Reshaping a Minibinder Strand against a YigZ Family Protein

The target is a YigZ family protein from Anaerolineae, and the sequence used here may be only one domain of it. The binder is a minibinder of 74 residues. No binding experiment stands behind what follows: the structures and the effects of every swap are computed, not measured.

Target sequence: MTGYLIPTNACTVKYEIAKSRFIATLLYVESVDDVQRELARIRAEMSTASHHVYAFRIGYDTVTEGMSDDGEPSGTAGPPVLAILRGSKLGDTLIIVTRYFGGTKLGTGGLVRAYSEAARQALAAAKTTEKIEKTQLEMVFSYSLYERIKRLIAEHTGEIDDEQFTEQVRVTATFPTARLAEFQDDLQELTAGQVTPNILGDST

Starting binder sequence: MKKIKVKDDKELYLLLDELSLEAYKKYKENKSSSTAKFKLIVENSKGETYYVTVGFKPFDDNNGYKFSTIEKLQ

Here is the predicted structure of the unmutated complex.
């Protein structure tokens, strides 16, 4: 298996200590835009809360992480939540820990422990599944190769996204990233090196 | 580009956290310009290398977020 774990559903857990309430919301996110949208929603729903602390991890081959203390003392909230998320190996995940201050100070160590525990409880409640990282390729070739390349794509679990039939055939197909090297080797053998696919997206 | 060696993931994460805090500090000092970003190559003790960007992005009136993007190099 060549994927990574993601949450299958949103979950919310409540945790109370020293009269403060911590509400951890765990969400599936595919992008920073998703993070911003979910944060805006949670802030509106819990508008009287003291803080909306968060951390996220998105992606597999290229991982984007972020976190915020959202007004808690620096390093006492966001970093603990991110550390818990990093240790879980869960991707495409946002954890928002919303705090309603209860009148009793927790101190720096107490905050770290509270935010960590809230994040741990959200992860324990989460159901997960495997997501397979995928790469999109573009290939241009003569009509004589069409059926053989199409079969090769299918043999490597590729899915054709687009086909254009002009002077040559242009095919865009998406593959599990782990199958890419084998596909490219087989394509080179099949075509005697005459077809070199282009990787679409964020490649350098 | 700066290249830094780390022992393991623990040291990597400490480095990322330190650099993201520094980016936040630079953002606060220079409010009228782009977010400070650090770009570096990190190598661990197993010889694995990563292209890393670390920074701070403003989000709204309350604050922004510290971020890192980690790309495994092959």
């Amino acid at each position: 298996m060549t994927g990574y774990l993601i949450p299958t559903n949103a979950c919310t857990v409540k945790y109370e200590i020293a009269k403060s309430r911590f509400i951890a919301t765990l969400l599936y996110v595919e992008s920073v835009d998703d993070v911003q949208r979910e944060l805006a929603r949670i802030r509106a729903e819990m508008s009287t809360a003291s803080h909306h602390v968060y951390a996220f991890r998105i992606g597999y081959d290229t991982v984007t992480e972020g976190m915020s203390d959202d007004g808690e003392p620096s390093g006492t909230a966001g970093p603990p939540v991110l550390a818990i998320l990093r240790g879980s190996k869960l991707g495409d995940t946002l954890i928002i820990v919303t705090r309603y201050f209860g009148g009793t100070k927790l101190g720096t160590g107490g905050l770290v422990r509270a935010y960590s525990e809230a994040a741990r409880q959200a992860l324990a409640a989460a159901k997960t599944t495997e997501k397979i990282e995928k790469t999109q390729l573009e290939m241009v070739f003569s009509y004589s190769l069409y059926e053989r390349i199409k079969r090769l794509i299918a043999e490597h679990t590729g899915e054709i996204d687009d086909e254009q039939f002009t002077e040559q055939v242009r095919v865009t197909a998406t593959f599990p990233t782990a199958r890419l090297a084998e596909f490219q080797d087989d394509l080179q053998e099949l075509t005697a090196g005459q077809v070199t696919p282009n990787i679409l997206g964020d490649s350098t | 580009m700066k290249k830094i060696k780390v022992k393991d993931d623990k040291e990597l994460y400490l480095l990322l956290d330190e650099l993201s805090l520094e980016a936040y500090k630079k953002y606060k000092e220079n409010k009228s310009s782009s977010t400070a970003k650090f770009k570096l190559i990190v190598e661990n003790s197993k010889g694995e290398t990563y292209y890393v960007t670390v920074g701070f992005k403003p989000f709204d009136d309350n604050n922004g977020y510290k971020f890192s993007t980690i790309e495994k190099l092959q």

The site on the target combines a strand surface with neighbouring helices and loops. Its strand residues include Y54, F56 and R57, and the stretch from T62 to S68. Helices contribute V32, Q36, R43, P79 and R86, and loops contribute D61, D70 and S74. The surface is therefore mixed: greasy and aromatic around V32, Y54 and F56, acidic at D61, E65 and D70, and basic at R43, R57 and R86.

The starting binder meets this surface mainly through its fourth strand. The backbones of binder residues K66, S68, I70 and K72 hydrogen-bond with the backbones of target residues M67, E65, V63 and D61, respectively, and the backbone of binder G64 hydrogen-bonds to target S68. Binder Y65 lies against target Y54 and F56, and binder E71 against target T62. On the binder's first helix, Y13 rests on target R86 while D17 forms a salt bridge with the same arginine. Binder F59, on the third strand, covers target Q36 and L39. This design is the first parent sequence.

The first mutant carries S68→L, in the middle of the fourth strand. In the parent sequence, S68 pairs backbone to backbone with target E65, and its own side chain is small and polar. The mutant scores far below the parent sequence, which is retained. The model finds no reliable placement for L68, so its new contacts cannot be read. A likely reason is size: leucine is much bulkier than serine, and greasy beside an acidic residue.

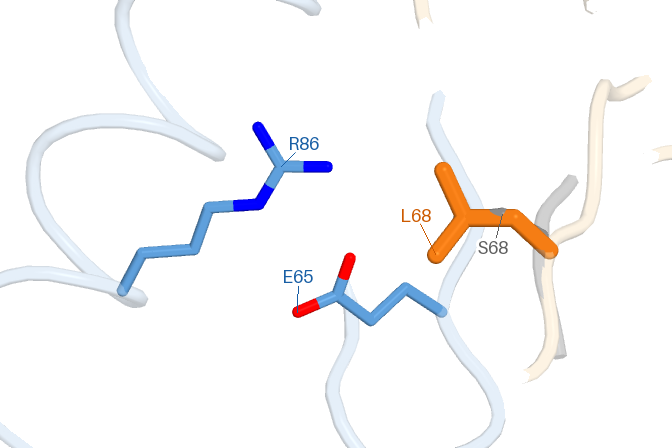
Close-up of S68→L with target residues E65 and R86; the old side chain is gray, the new one orange and the target's residues blue. Here and below, any dashes link polar atoms that lie close in one sampled model; the description keeps to bonds found in a majority of the models.

The next mutant carries F59→L, on the third strand. F59 lies against target Q36 and L39. The swap is predicted to improve binding, and L59 is carried forward into a new parent sequence. L59 still touches Q36 but no longer reaches L39. Less contact with a better score is not something the contacts explain; they show only that the full phenylalanine ring is not needed here.

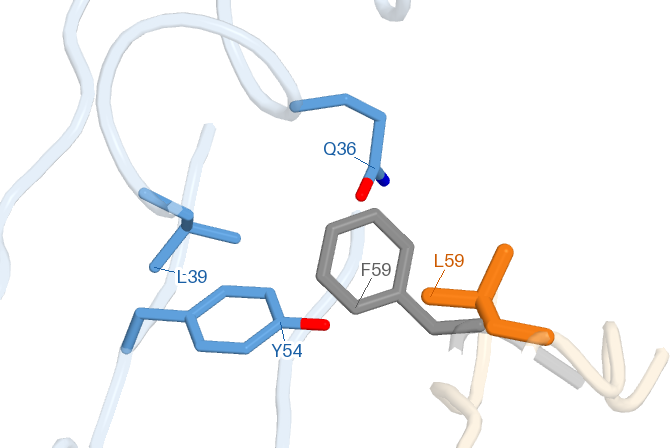
Close-up of F59→L with target residues Q36, L39 and Y54.

Three swaps on the fourth strand come together in the next mutant: F67→L, I70→P and E71→L. In the parent sequence, F67 only grazes target E65 and G66, I70 pairs backbone to backbone with target V63, and E71 has light contact with target D61 and T62. The triple mutant ranks far lower than the parent sequence, and none of its swaps is kept. None of the three new residues has a dependable position in the model. Proline is poorly suited to strand pairing, which makes I70→P a plausible culprit, but the swaps are not separated here.

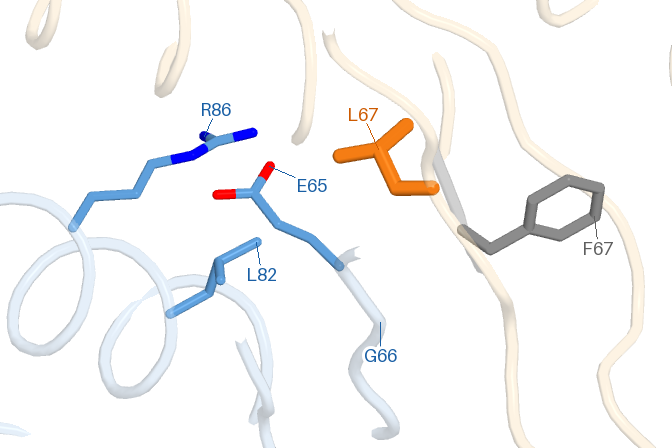
Close-up of F67→L with target residues E65, G66, L82 and R86.

I70 is then changed alone, to lysine. The parent residue pairs through its backbone with target V63, and its side chain is greasy. I70→K is predicted to impair binding by a large margin, so I70 stays. K70 has no trustworthy pose. The probable problem is polarity, since the swap places a charged side chain where a greasy one sat, next to a valine of the target.

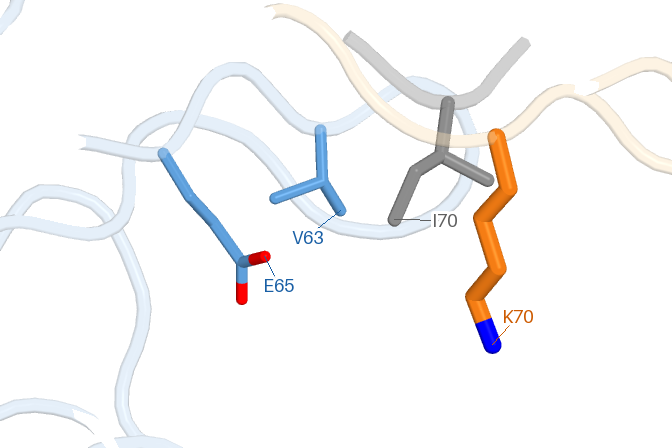
Close-up of I70→K with target residues V63 and E65.

S68→N returns to the middle of the strand. S68 has its backbone pairing with target E65 and a further hydrogen bond to that residue. Asparagine is also polar, but larger. The mutant scores below the parent sequence, though not by the large margin seen for leucine, and S68 is retained. N68 keeps both kinds of hydrogen bond and also lies against E65. Since nothing listed is lost, the contacts do not account for the drop; the extra size of asparagine is a possible reason, in line with the result for leucine.

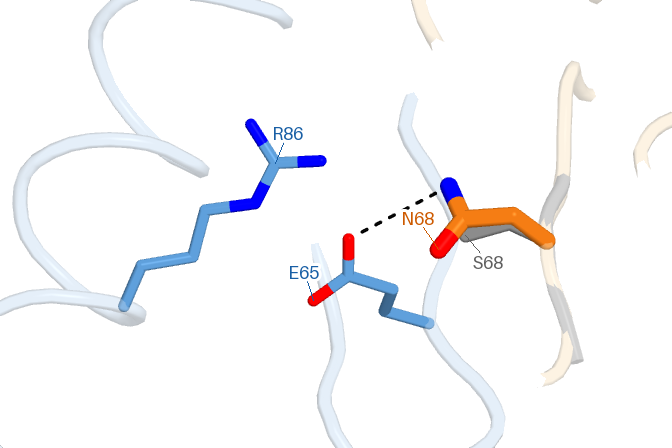
Close-up of S68→N with target residues E65 and R86.

Y65→L changes the residue that covers target Y54 and F56. Leucine is greasy too, but it has no aromatic ring and no hydroxyl. The mutant ranks far lower, and Y65 remains in the parent sequence. L65 cannot be placed with confidence. The likely loss is aromatic: a tyrosine ring suits a patch formed by a tyrosine and a phenylalanine better than a short branched chain does.

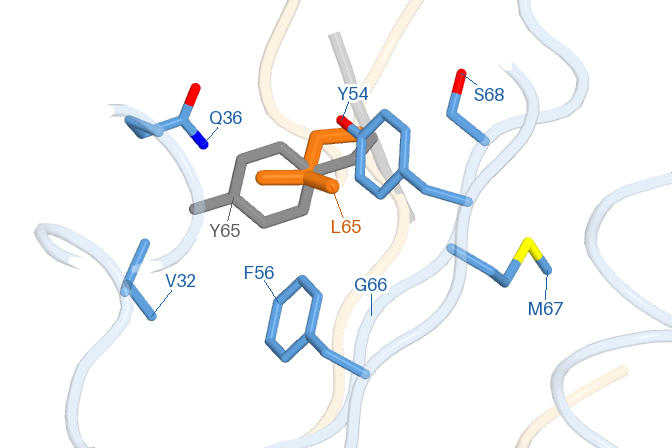
Close-up of Y65→L, the mutant laid onto the parent pose, with target residues V32, Q36, Y54, F56, G66, M67 and S68.

K72→E reverses a charge near the end of the fourth strand, where K72 pairs backbone to backbone with target D61. Binding is predicted to suffer greatly, and K72 is kept. E72 retains only a light touch on D61, without the steady backbone pairing. Charge offers a simple explanation, as glutamate and aspartate are both negative and should repel each other.

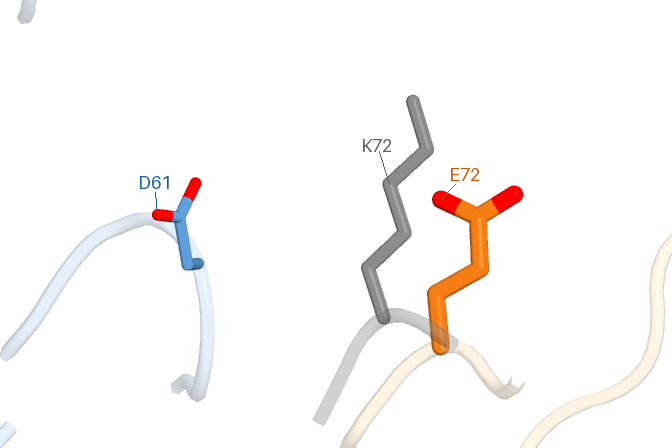
Close-up of K72→E with target residue D61.

E71→K makes the opposite change one position earlier. E71 has only slight contact with target D61 and T62. The mutant scores above the parent sequence, and K71 is carried forward together with L59. K71 now rests more firmly on T62. The swap also removes a negative charge from the neighbourhood of D61 and supplies a positive one, which probably helps.

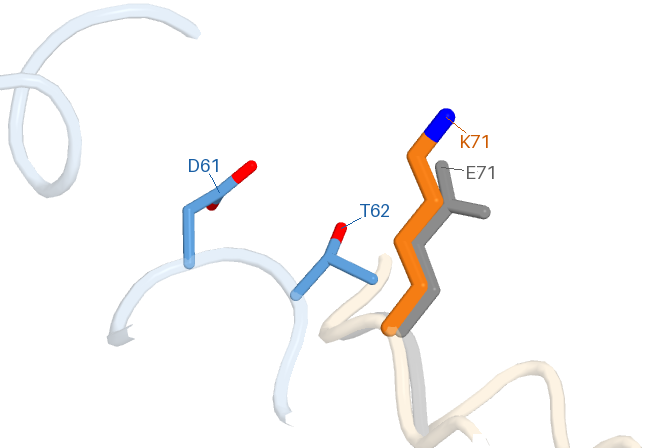
Close-up of E71→K with target residues D61 and T62.

The next mutant combines Y65→L, K66→L and F67→L. In the parent sequence, Y65 covers target Y54 and F56, K66 pairs with the backbone of target M67 and lies along its side chain, and F67 brushes target E65 and G66. The triple mutant falls far below the parent sequence, and all three original residues stay. Yet the model shows real contacts: L65 still touches Y54 and F56, L67 reaches target V32 and F56, and the backbone of binder G64 gains a hydrogen bond to Y54. L66 keeps its backbone pairing but no longer lies against M67. Extra greasy contact evidently does not rescue this mutant. The loss of the tyrosine ring may contribute, given the earlier Y65→L result, but the other two swaps cannot be cleared.

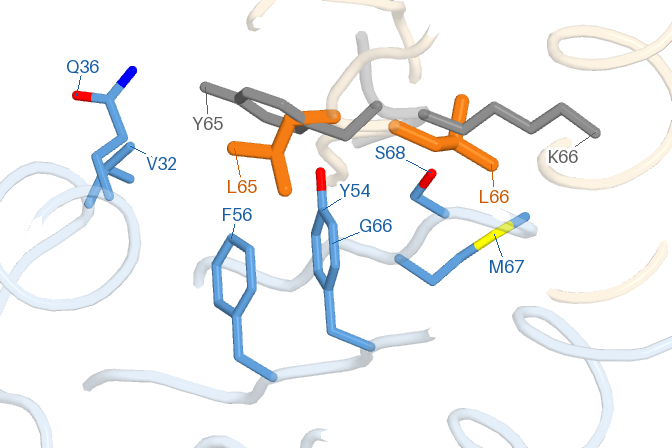
Close-up of Y65→L and K66→L with target residues V32, Q36, Y54, F56, G66, M67 and S68.

Y65→L is next made alone on the current parent sequence, which now contains K71. Y65 again lies against target Y54 and F56. The mutant ranks far lower, and Y65 is kept. As before, L65 has no reliable pose. The same swap thus gives the same result with either residue at position 71, which supports the inference that this patch favours an aromatic side chain.

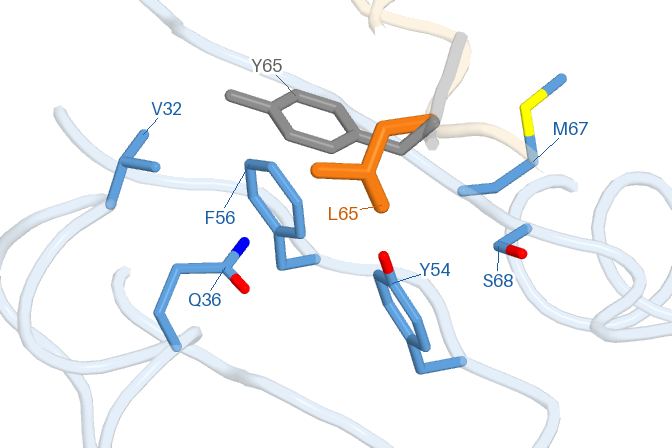
Close-up of Y65→L, the mutant laid onto the parent pose, with target residues V32, Q36, Y54, F56, M67 and S68.

The following mutant joins E18→K, K66→L and S68→A. E18, on the first helix, has no steady contact with the target; K66 pairs with and lies against target M67; S68 pairs with target E65. The combination scores level with the parent sequence, which is left unchanged. K18 still has no steady contact, L66 keeps both of K66's contacts, and A68 keeps the backbone pairing while also resting against E65. An even result can hide a gain and a loss that cancel, so no single swap can be called neutral.

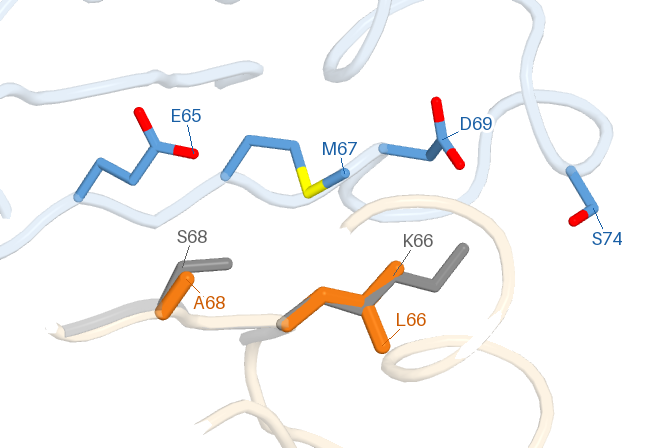
Close-up of K66→L and S68→A with target residues E65, M67, D69 and S74.

S68→A appears again in the next mutant, this time with L14→A and N63→H. L14, on the first helix, has no steady contact with the target, N63 grazes target D70, and S68 pairs with E65. The mutant is predicted to improve binding, and A14, H63 and A68 all enter the parent sequence. A14 remains without steady contact, H63 lightly touches R43 as well as D70, and A68 preserves the backbone pairing. Alanine's small size fits what the bulkier residues at position 68 suggest, but the gain belongs to the three swaps together.

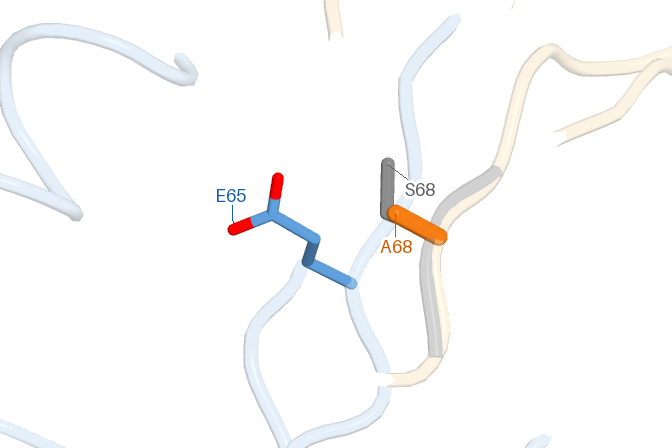
Close-up of S68→A with target residue E65.

K66→I replaces a long, positively charged side chain with a branched, greasy one. K66 pairs with the backbone of target M67 and lies against its side chain. The mutant scores far below the parent sequence, and K66 is retained. I66 keeps both contacts, so they do not explain the fall. Loss of the positive charge is one possible reason, held with caution because K66→L was tolerated in one combination.

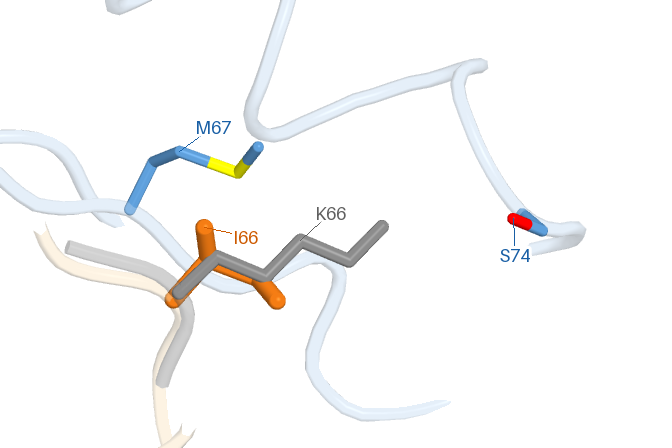
Close-up of K66→I with target residues M67 and S74.

Another triple mutant carries Y13→H, D17→E and A68→M. Y13 rests on target R86, D17 forms a salt bridge with it, and A68 pairs with target E65. The mutant ranks far lower than the parent sequence, and none of the swaps is carried forward. No position can be assigned to any of the new side chains. Methionine is much larger than alanine, which agrees with the poor results for other bulky residues at 68, but the two helix swaps may share the blame.

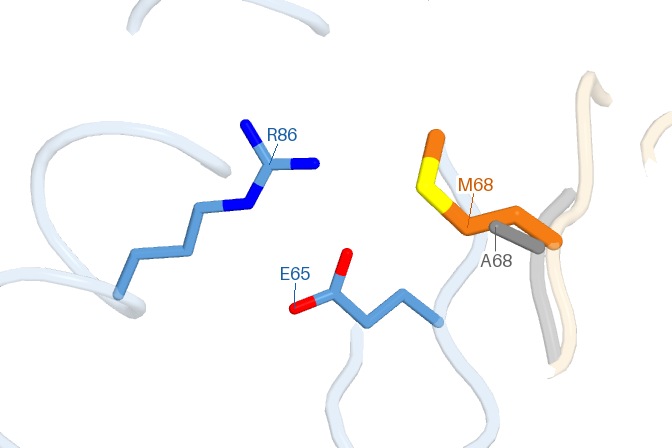
Close-up of A68→M with target residues E65 and R86.

K66→R keeps the positive charge and enlarges the side chain. K66 again pairs with target M67 and lies along it. The mutant scores above the parent sequence, and R66 is carried forward. The listed contacts are the same as for lysine, so they do not show where the gain arises. Together with the K66→I result, it is consistent with a preference for positive charge here.

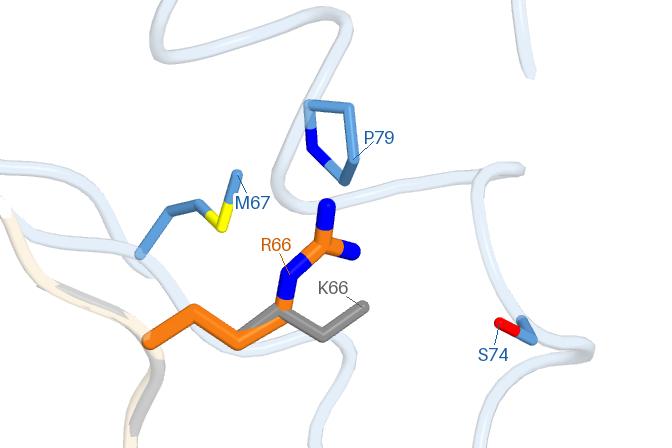
Close-up of K66→R with target residues M67, S74 and P79.

K72→R is the same kind of swap near the end of the strand, where K72 now only skims target D61. The mutant is predicted to bind about as well as the parent sequence, which therefore keeps K72. R72 touches D61 just as lightly. Both side chains are positive, which probably explains why little changes.

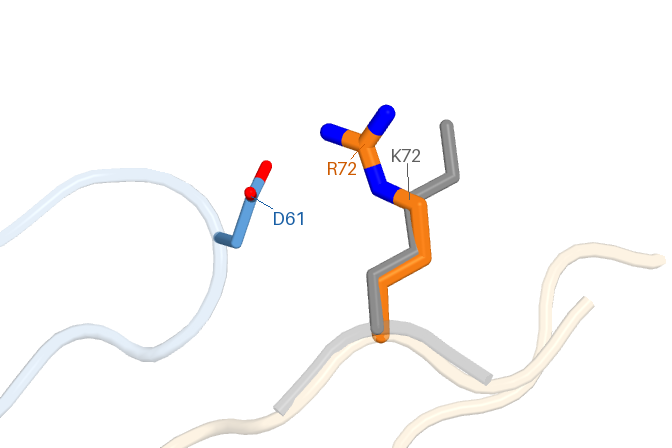
Close-up of K72→R with target residue D61.

The best design is thus the parent sequence with R66. It differs from the starting binder by L14→A, F59→L, N63→H, K66→R, S68→A and E71→K, and it ranks far higher in the predictions.

Final binder sequence: MKKIKVKDDKELYALLDELSLEAYKKYKENKSSSTAKFKLIVENSKGETYYVTVGFKPLDDNHGYRFATIKKLQ

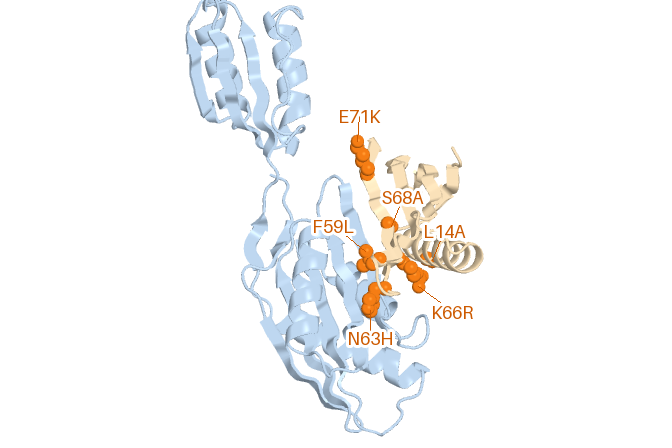
The whole final complex, with the target in pale blue, the binder in pale orange and the side chains that differ from the start shown as orange spheres.

What the predictions favor for this target is a binder strand that pairs with the target stretch from D61 to S68, with side chains matched to each neighbour. Position 65 calls for tyrosine, which in the final model covers target V32, Y54 and F56; leucine fares far worse there on both parent sequences. Position 68, beside target E65, favours a small residue. Serine and alanine both serve, asparagine is worse and leucine far worse, while methionine fails only in company. Position 70, paired with V63, should stay isoleucine, since lysine is far worse and proline appears in a failed combination.

Positive charge suits the acidic side of the site. Lysine outranks glutamate at 71, and lysine and arginine are equivalent at 72, where glutamate is strongly disfavoured. At 66, arginine outranks lysine and isoleucine is far worse, although leucine's mixed record leaves the role of charge uncertain.

On the first helix, Y13 and D17 are worth keeping for their contacts with target R86, but their separate importance is untested. Leucine is preferred to phenylalanine at 59 for reasons the contacts do not reveal, and the value of A14 and H63 is known only in combination with A68. The main things to avoid are bulk at 68, negative charge near D61, and loss of the aromatic ring at 65. Greasy contact added along the strand is no substitute for these matches.